Mutating a nanobody against the mRNA interferase RelE/StbE

The starting design was a nanobody of 119 residues, set against the mRNA interferase RelE/StbE from Bacillota. All structures and effects on binding were estimated by computer, and none was measured.

Target: MDKVYNVYWSQTALDELAGILAYPPEVKERIYLESFKRLSYTPTLTAKRIRFGKLEGYWARLGLYQVILVFEVDEDKSVIWIDGIKHKRENVYWKK

Starting nanobody: EVQLVESGGGLVQPGGSLRLSCAASGRRLGIYRMGWFRQAPGQEREFVALILLVFGKTDYSDSAKGRFTISRDNAKNTVYLQMNSLKPEDTGVYFCAAALRYDSDWDYWGQGTQVTVSS

With each chain numbered sequentially, Arg28 in CDR1 formed a salt bridge with target Glu72 and lay against target Trp81. In CDR2, Val54 touched target Leu14, while Phe55 and Lys57 met the target helix bearing Lys28, Glu29 and Tyr32. In CDR3, Tyr102 rested on that same helix, and Arg101 reached the target strand at Val7 and Tyr8. Both chains had a Tyr32, and the two packed together. Framework Asn77 hydrogen-bonded to target Gln11.

Each nanobody mutant was compared with the parent, meaning the best design up to that point.

1. The first mutant combined R28S, F55Y and Y102F, and its predicted binding was reduced. Serine could not keep the salt bridge to target Glu72. The other mutations added a hydroxyl to the ring on target Lys28, Glu29 and Tyr32 and removed one from the CDR3 ring. No reliable pose emerged, and the three effects could not be separated.

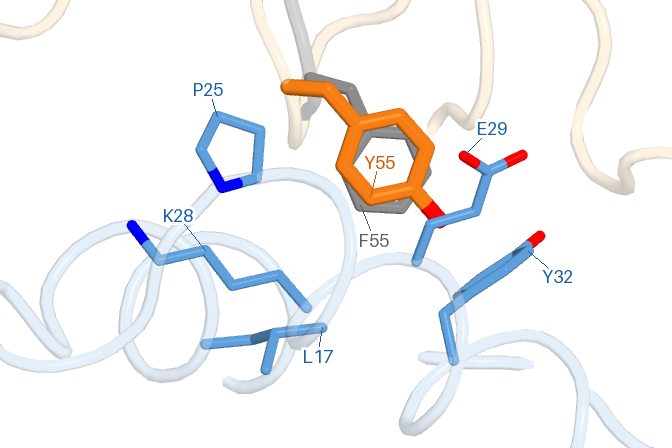
F55Y beside target Lys28, Glu29 and Tyr32, with the old side chain gray, the new one orange and target residues blue. In every panel, a dashed line is a polar contact in that particular model; some don't hold up in repeat predictions, and the text doesn't count them.

2. With G30R alone, predicted binding was greatly reduced. Gly30 in CDR1 had only grazed target Trp9, Ser10, Gln11 and Leu14. The mutant could not be placed with confidence, but a likely explanation was that the loop ran too close to the target to admit a long side chain.

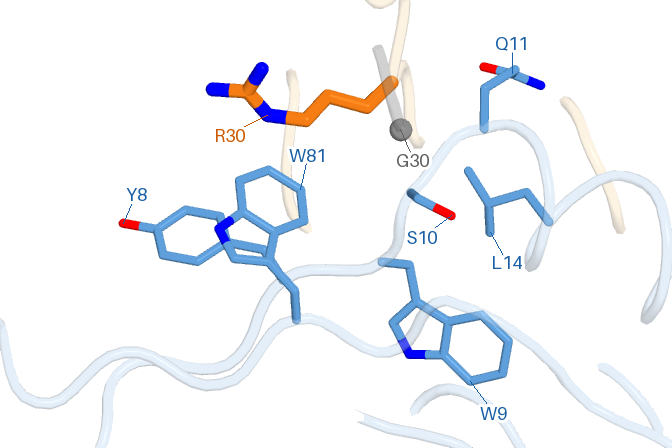
G30R near target Trp9, Ser10, Gln11 and Leu14.

3. R101Y came out behind in the prediction. Arg101 had hydrogen-bonded to the backbone of target Val7 while lying against target Tyr8 and Phe36. The new pose was uncertain, though a rigid ring would plausibly struggle to do both jobs of a flexible chain with a hydrogen-bonding tip.

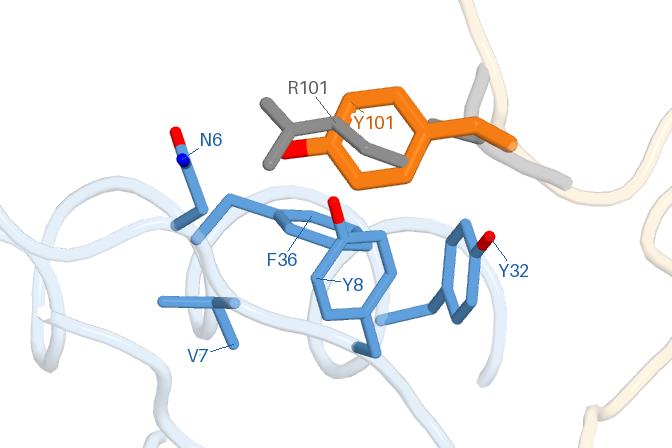
R101Y with target Val7, Tyr8 and Phe36.

4. Next came D103S, which also reduced predicted binding. Asp103 in CDR3 had no lasting contact with the target, and the mutant gave no dependable pose, so the contacts did not explain the result.

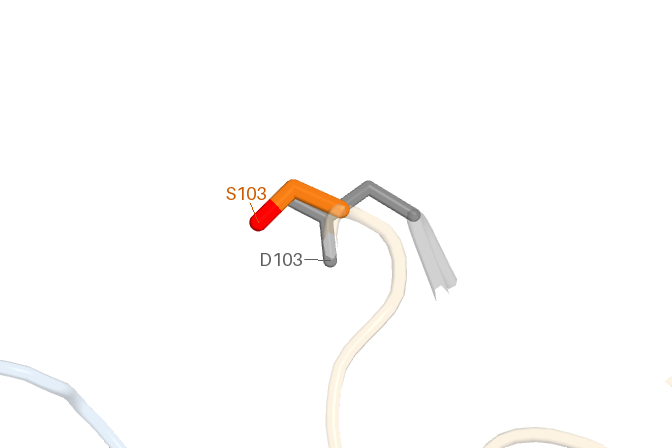
D103S, with no target residue close enough to be drawn.

5. G30S, I31G and L100F together came out far behind in the prediction. All three original residues had made only light contact: Gly30 and Ile31 around target Gln11 and Leu14, and Leu100 at target Tyr32. Moving the glycine along CDR1 may have reshaped that loop, but without a settled pose the added CDR3 ring was equally suspect.

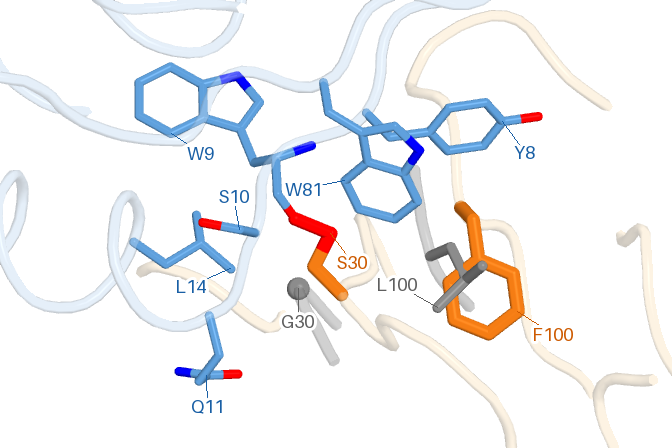
G30S and L100F among target Tyr8, Trp9, Gln11 and Leu14.

6. Predicted binding was reduced for the mutant carrying R28S, L29K and Y102S. It gave up the arginine paired with target Glu72 and the ring covering target Tyr32, Leu33 and Phe36. Whether the new lysine, near target Gln11, made up for any of this was unclear, since the placement was unreliable.

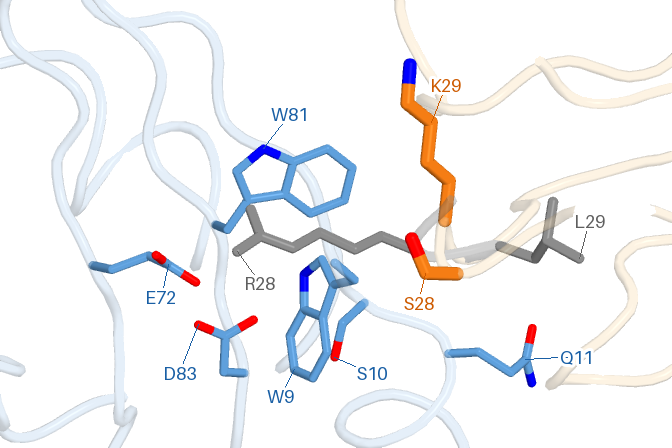
R28S and L29K near target Gln11, Glu72, Trp81 and Asp83.

7. Y32F, R101Q and Y102E left the design behind its parent in the prediction. The CDR1 ring on target Tyr32 lost its hydroxyl, the side chain reaching target Val7 became shorter, and an acid replaced the ring on target Leu33 and Phe36. That charge seemed ill suited to a nonpolar patch, although no convincing pose was found.

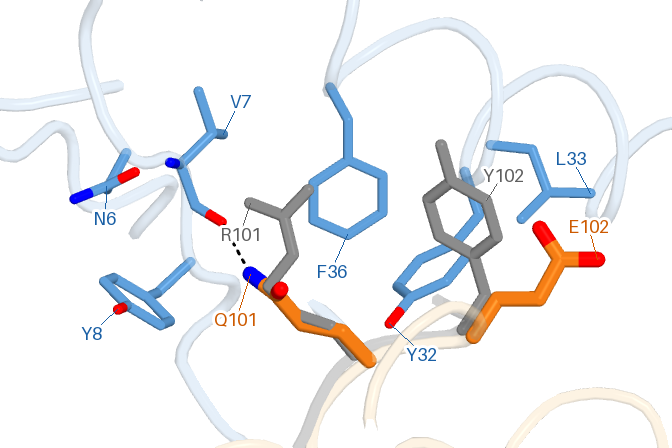
R101Q and Y102E with target Val7, Tyr8, Leu33 and Phe36.

8. For Y32V, K57Y and L100V, predicted binding was again reduced. Two side chains touching target Tyr32 shrank, and CDR2 lost the positive charge that had paired with target Glu29. Either lost packing or the missing salt bridge could have mattered, and the complex was too uncertain to tell.

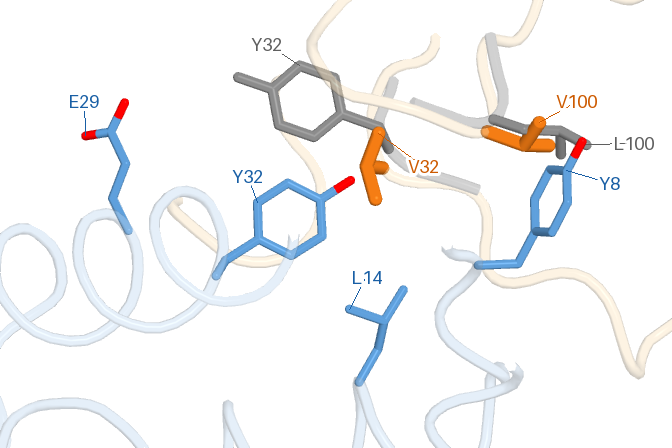
Y32V and L100V near target Tyr8, Leu14 and Tyr32.

9. The combination of I31R, Y32F and Y102D fell far behind in the prediction. Alongside the lost hydroxyl at binder position 32, it put charges where Ile31 had brushed target Leu14 and Tyr102 had covered target Leu33 and Phe36. Stripping water from charged groups is costly, which offered a possible reason in the absence of a trustworthy pose.

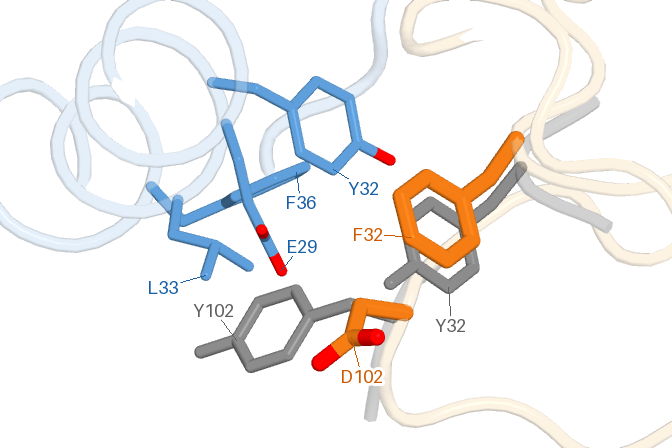
Y102D and Y32F beside target Tyr32, Leu33 and Phe36.

10. L29T, G30D and K57Y greatly reduced predicted binding. Leu29 had only skimmed target Gln11, whereas Lys57 had supplied the salt bridge to target Glu29. The pose was unresolved and no single cause was isolated, but every mutant so far that gave Gly30 a side chain had done very poorly.

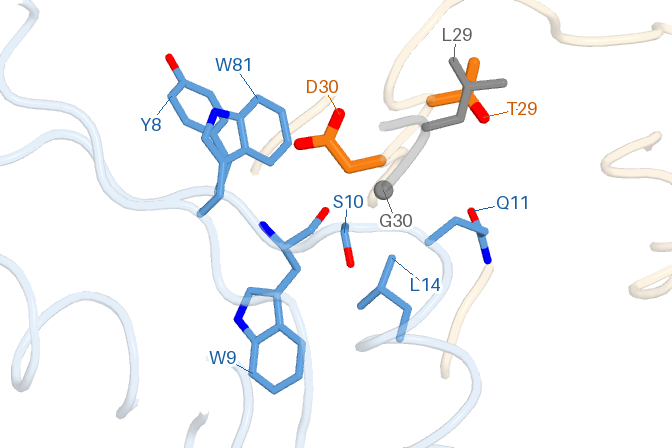
G30D and L29T near target Trp9, Gln11 and Trp81.

11. The mutant with I31L, Y32V and F55I came out behind in the prediction. Besides a modest reshaping near target Gln11 and Leu14, it exchanged two rings on target Tyr32 for smaller, branched side chains. These may have covered the helix less fully, though the modelling did not settle on an arrangement.

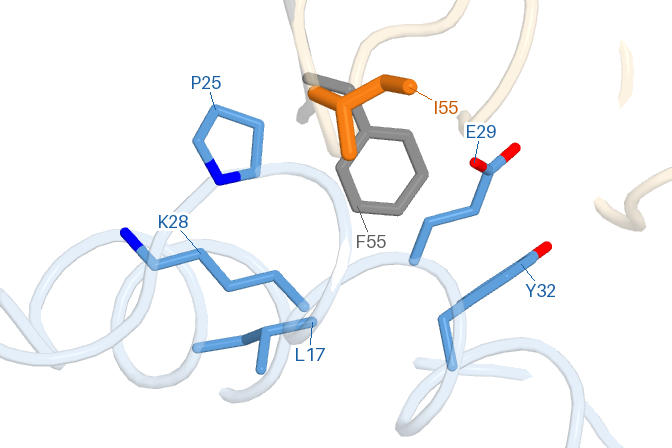
F55I with target Lys28, Glu29 and Tyr32.

12. Under Y32G, F55S and Y102F, predicted binding was greatly reduced. All three original rings had packed against target Tyr32, and now only one position kept a ring. Glycine and serine probably left too little nonpolar surface there, and no credible pose was obtained.

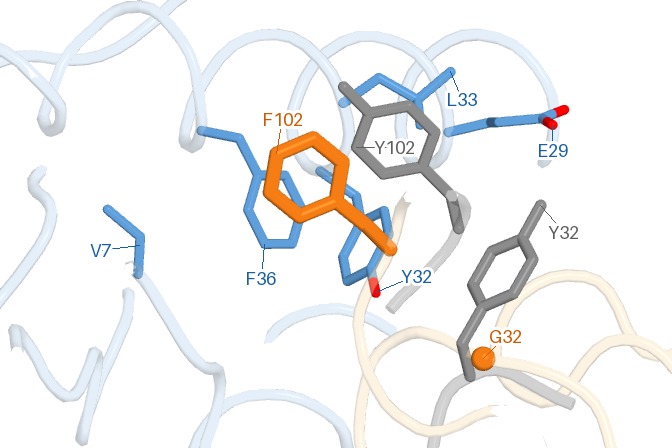
Y102F and Y32G, laid onto the earlier design's pose, near target Tyr32, Leu33 and Phe36.

13. With L29M, I31T and L53W, predicted binding was improved. Leu29 had scarcely met target Gln11, but the flexible Met29 packed on target Trp81, a ring well suited to methionine. Thr31 kept the light touch on target Gln11 and Leu14, and Trp53 brushed target Gln11 and Asp15, where Leu53 had made no steady contact. The backbone of binder Tyr102 also gained a hydrogen bond to target Tyr32. No one mutation could be credited, and all three passed into the new parent.

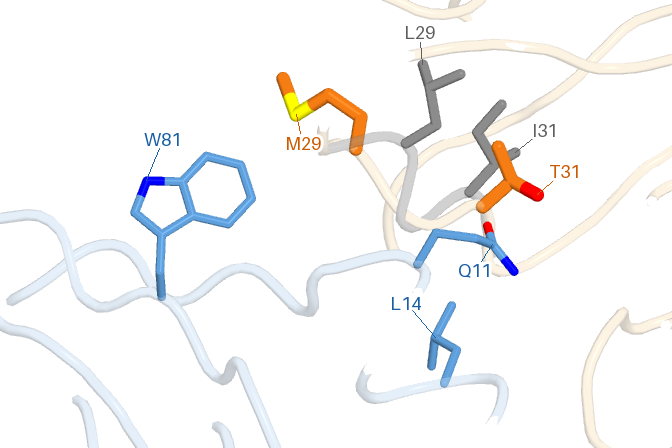
L29M and I31T with target Gln11, Leu14 and Trp81.

14. Y102R came out far behind this parent in the prediction. Tyr102 had packed on target Tyr32, Leu33 and Phe36, in addition to its backbone hydrogen bond. Although the mutant's position was uncertain, the result suggested that this nonpolar patch tolerated a positive charge poorly.

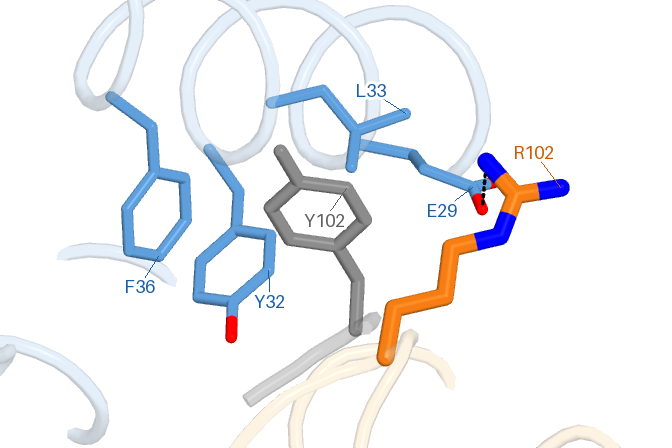
Y102R facing target Tyr32, Leu33 and Phe36.

15. Combining G30R, F55L and R101Y greatly reduced predicted binding. In this parent, Gly30 made a backbone-to-backbone hydrogen bond with target Trp9, a close approach that arginine might obstruct. The ring on target Lys28, Glu29 and Tyr32 was also removed, as was the arginine bonded to target Val7. There was no firm pose, but G30R and R101Y had each been unfavorable alone.

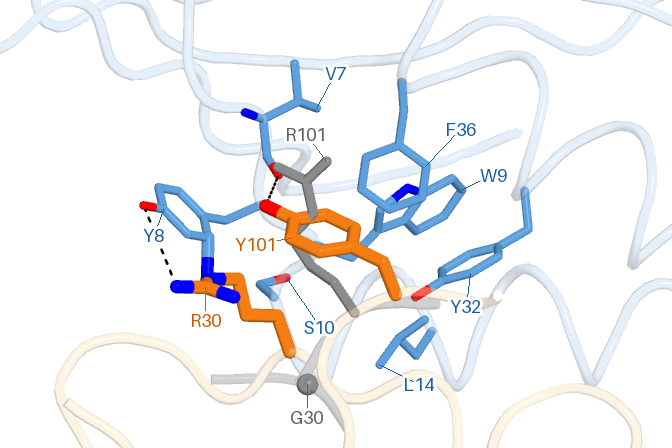
R101Y and G30R with target Val7, Tyr8, Trp9 and Phe36.

16. Y102E likewise left predicted binding greatly reduced, and gave no clear placement. Both signs of charge had now fared badly as single replacements for the ring on target Tyr32, Leu33 and Phe36. The likely problem was therefore charge itself against a hydrophobic surface.

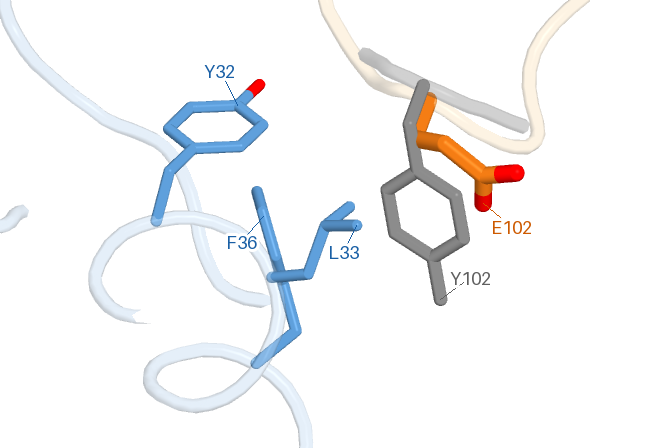
Y102E beside target Tyr32, Leu33 and Phe36.

17. Y32I came out ahead in the prediction. The binder's tyrosine had packed only on target Tyr32, whereas isoleucine touched both that ring and target Leu14. Binder Trp53 also came to rest on target Ala18. A compact, branched side chain apparently fitted better between the two target helices; valine had appeared here only with other mutations, so it offered no clean comparison. This mutant became the parent.

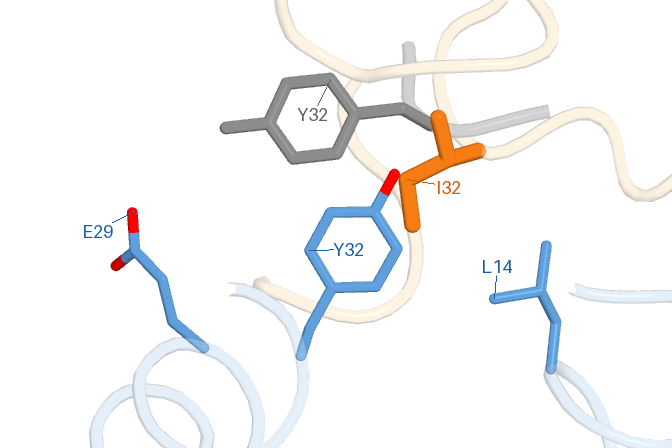
Y32I with target Leu14, Glu29 and Tyr32.

18. L100I, Y102V and D105P together improved predicted binding. Ile100 kept the packing that Leu100 had by then made on target Tyr8 and added a hydrogen bond from its backbone to target Tyr32. Val102 still packed on target Tyr32, but lost the tyrosine's backbone bond and its contact with target Leu33. Pro105, like the aspartate, stayed off the target, while binder Met29 gained target Tyr8. Branched residues and proline may have steadied CDR3, though their shares were unknown. All three were carried forward.

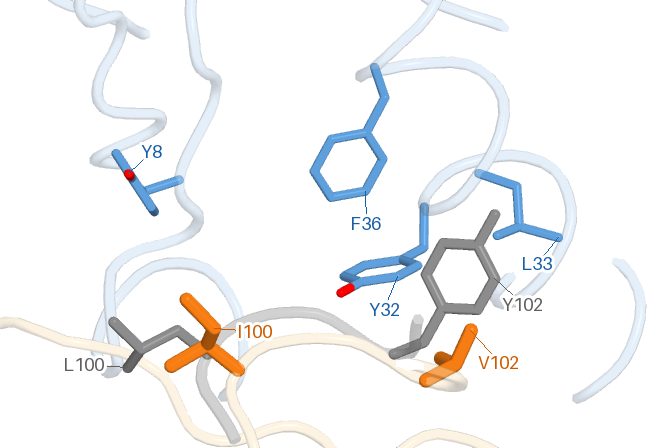
Y102V and L100I near target Tyr8, Tyr32, Leu33 and Phe36.

19. I32F came out far behind its parent in the prediction. Ile32 had bridged target Leu14 and Tyr32, and the phenylalanine mutant had no reliable pose. As isoleucine had also outperformed tyrosine, the site seemed to prefer a compact hydrophobic shape to a flat ring.

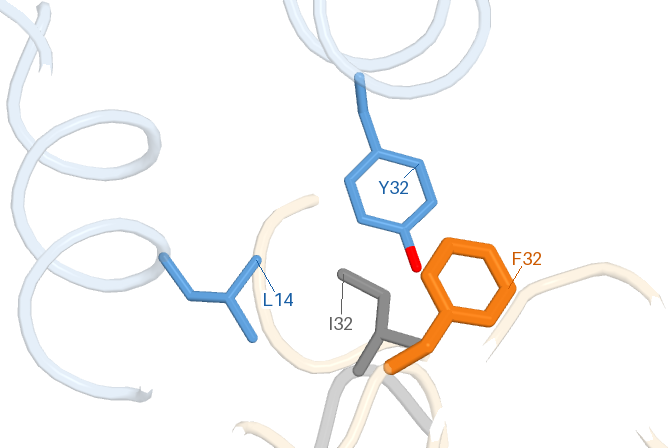
I32F beside target Leu14 and Tyr32.

The best design was mutant 18, carrying L29M, I31T, Y32I, L53W, L100I, Y102V and D105P. It came out far ahead of the start in the prediction, with a confidently modelled interface.

Final nanobody: EVQLVESGGGLVQPGGSLRLSCAASGRRMGTIRMGWFRQAPGQEREFVALILWVFGKTDYSDSAKGRFTISRDNAKNTVYLQMNSLKPEDTGVYFCAAAIRVDSPWDYWGQGTQVTVSS

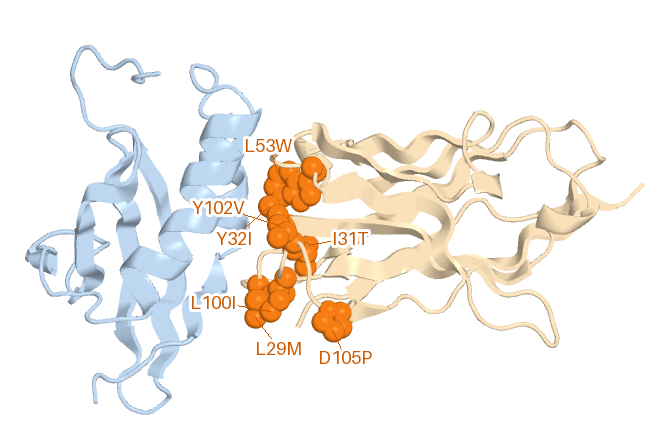
The final complex, with the target pale blue, the binder pale orange and side chains that differ from the start as orange spheres.

Along the target's strands, the predictions favored a close approach by CDR1, with glycine at binder position 30 and backbone hydrogen bonds from Arg28 and Thr31 to target Gln11 and from Gly30 to target Trp9. In the final model, Arg28 paired with target Glu72 and Asp83, Met29 packed on target Tyr8 and Trp81, and Ile100 also lay on target Tyr8. Arginine was preferred at binder position 101, bonding to the backbone of target Val7 and resting on target Phe36.

On the helices, the predictions favored hydrophobic side chains of suitable shape. Binder Ile32, Trp53 and Val54 gathered around target Leu14, while Ile32, Phe55 and Val102 surrounded target Tyr32, with Lys57 pairing with target Glu29 nearby. The support for Arg28, Phe55 and Lys57 came from contacts and combined mutations only.

The predictions argued against a side chain at binder position 30, a ring in place of Ile32 or Arg101, a charge at 102, and serine in place of Asp103. Overall, they favored a binder that kept its charged residues beside polar partners and fitted nonpolar ones closely around target Tyr8, Leu14 and Tyr32.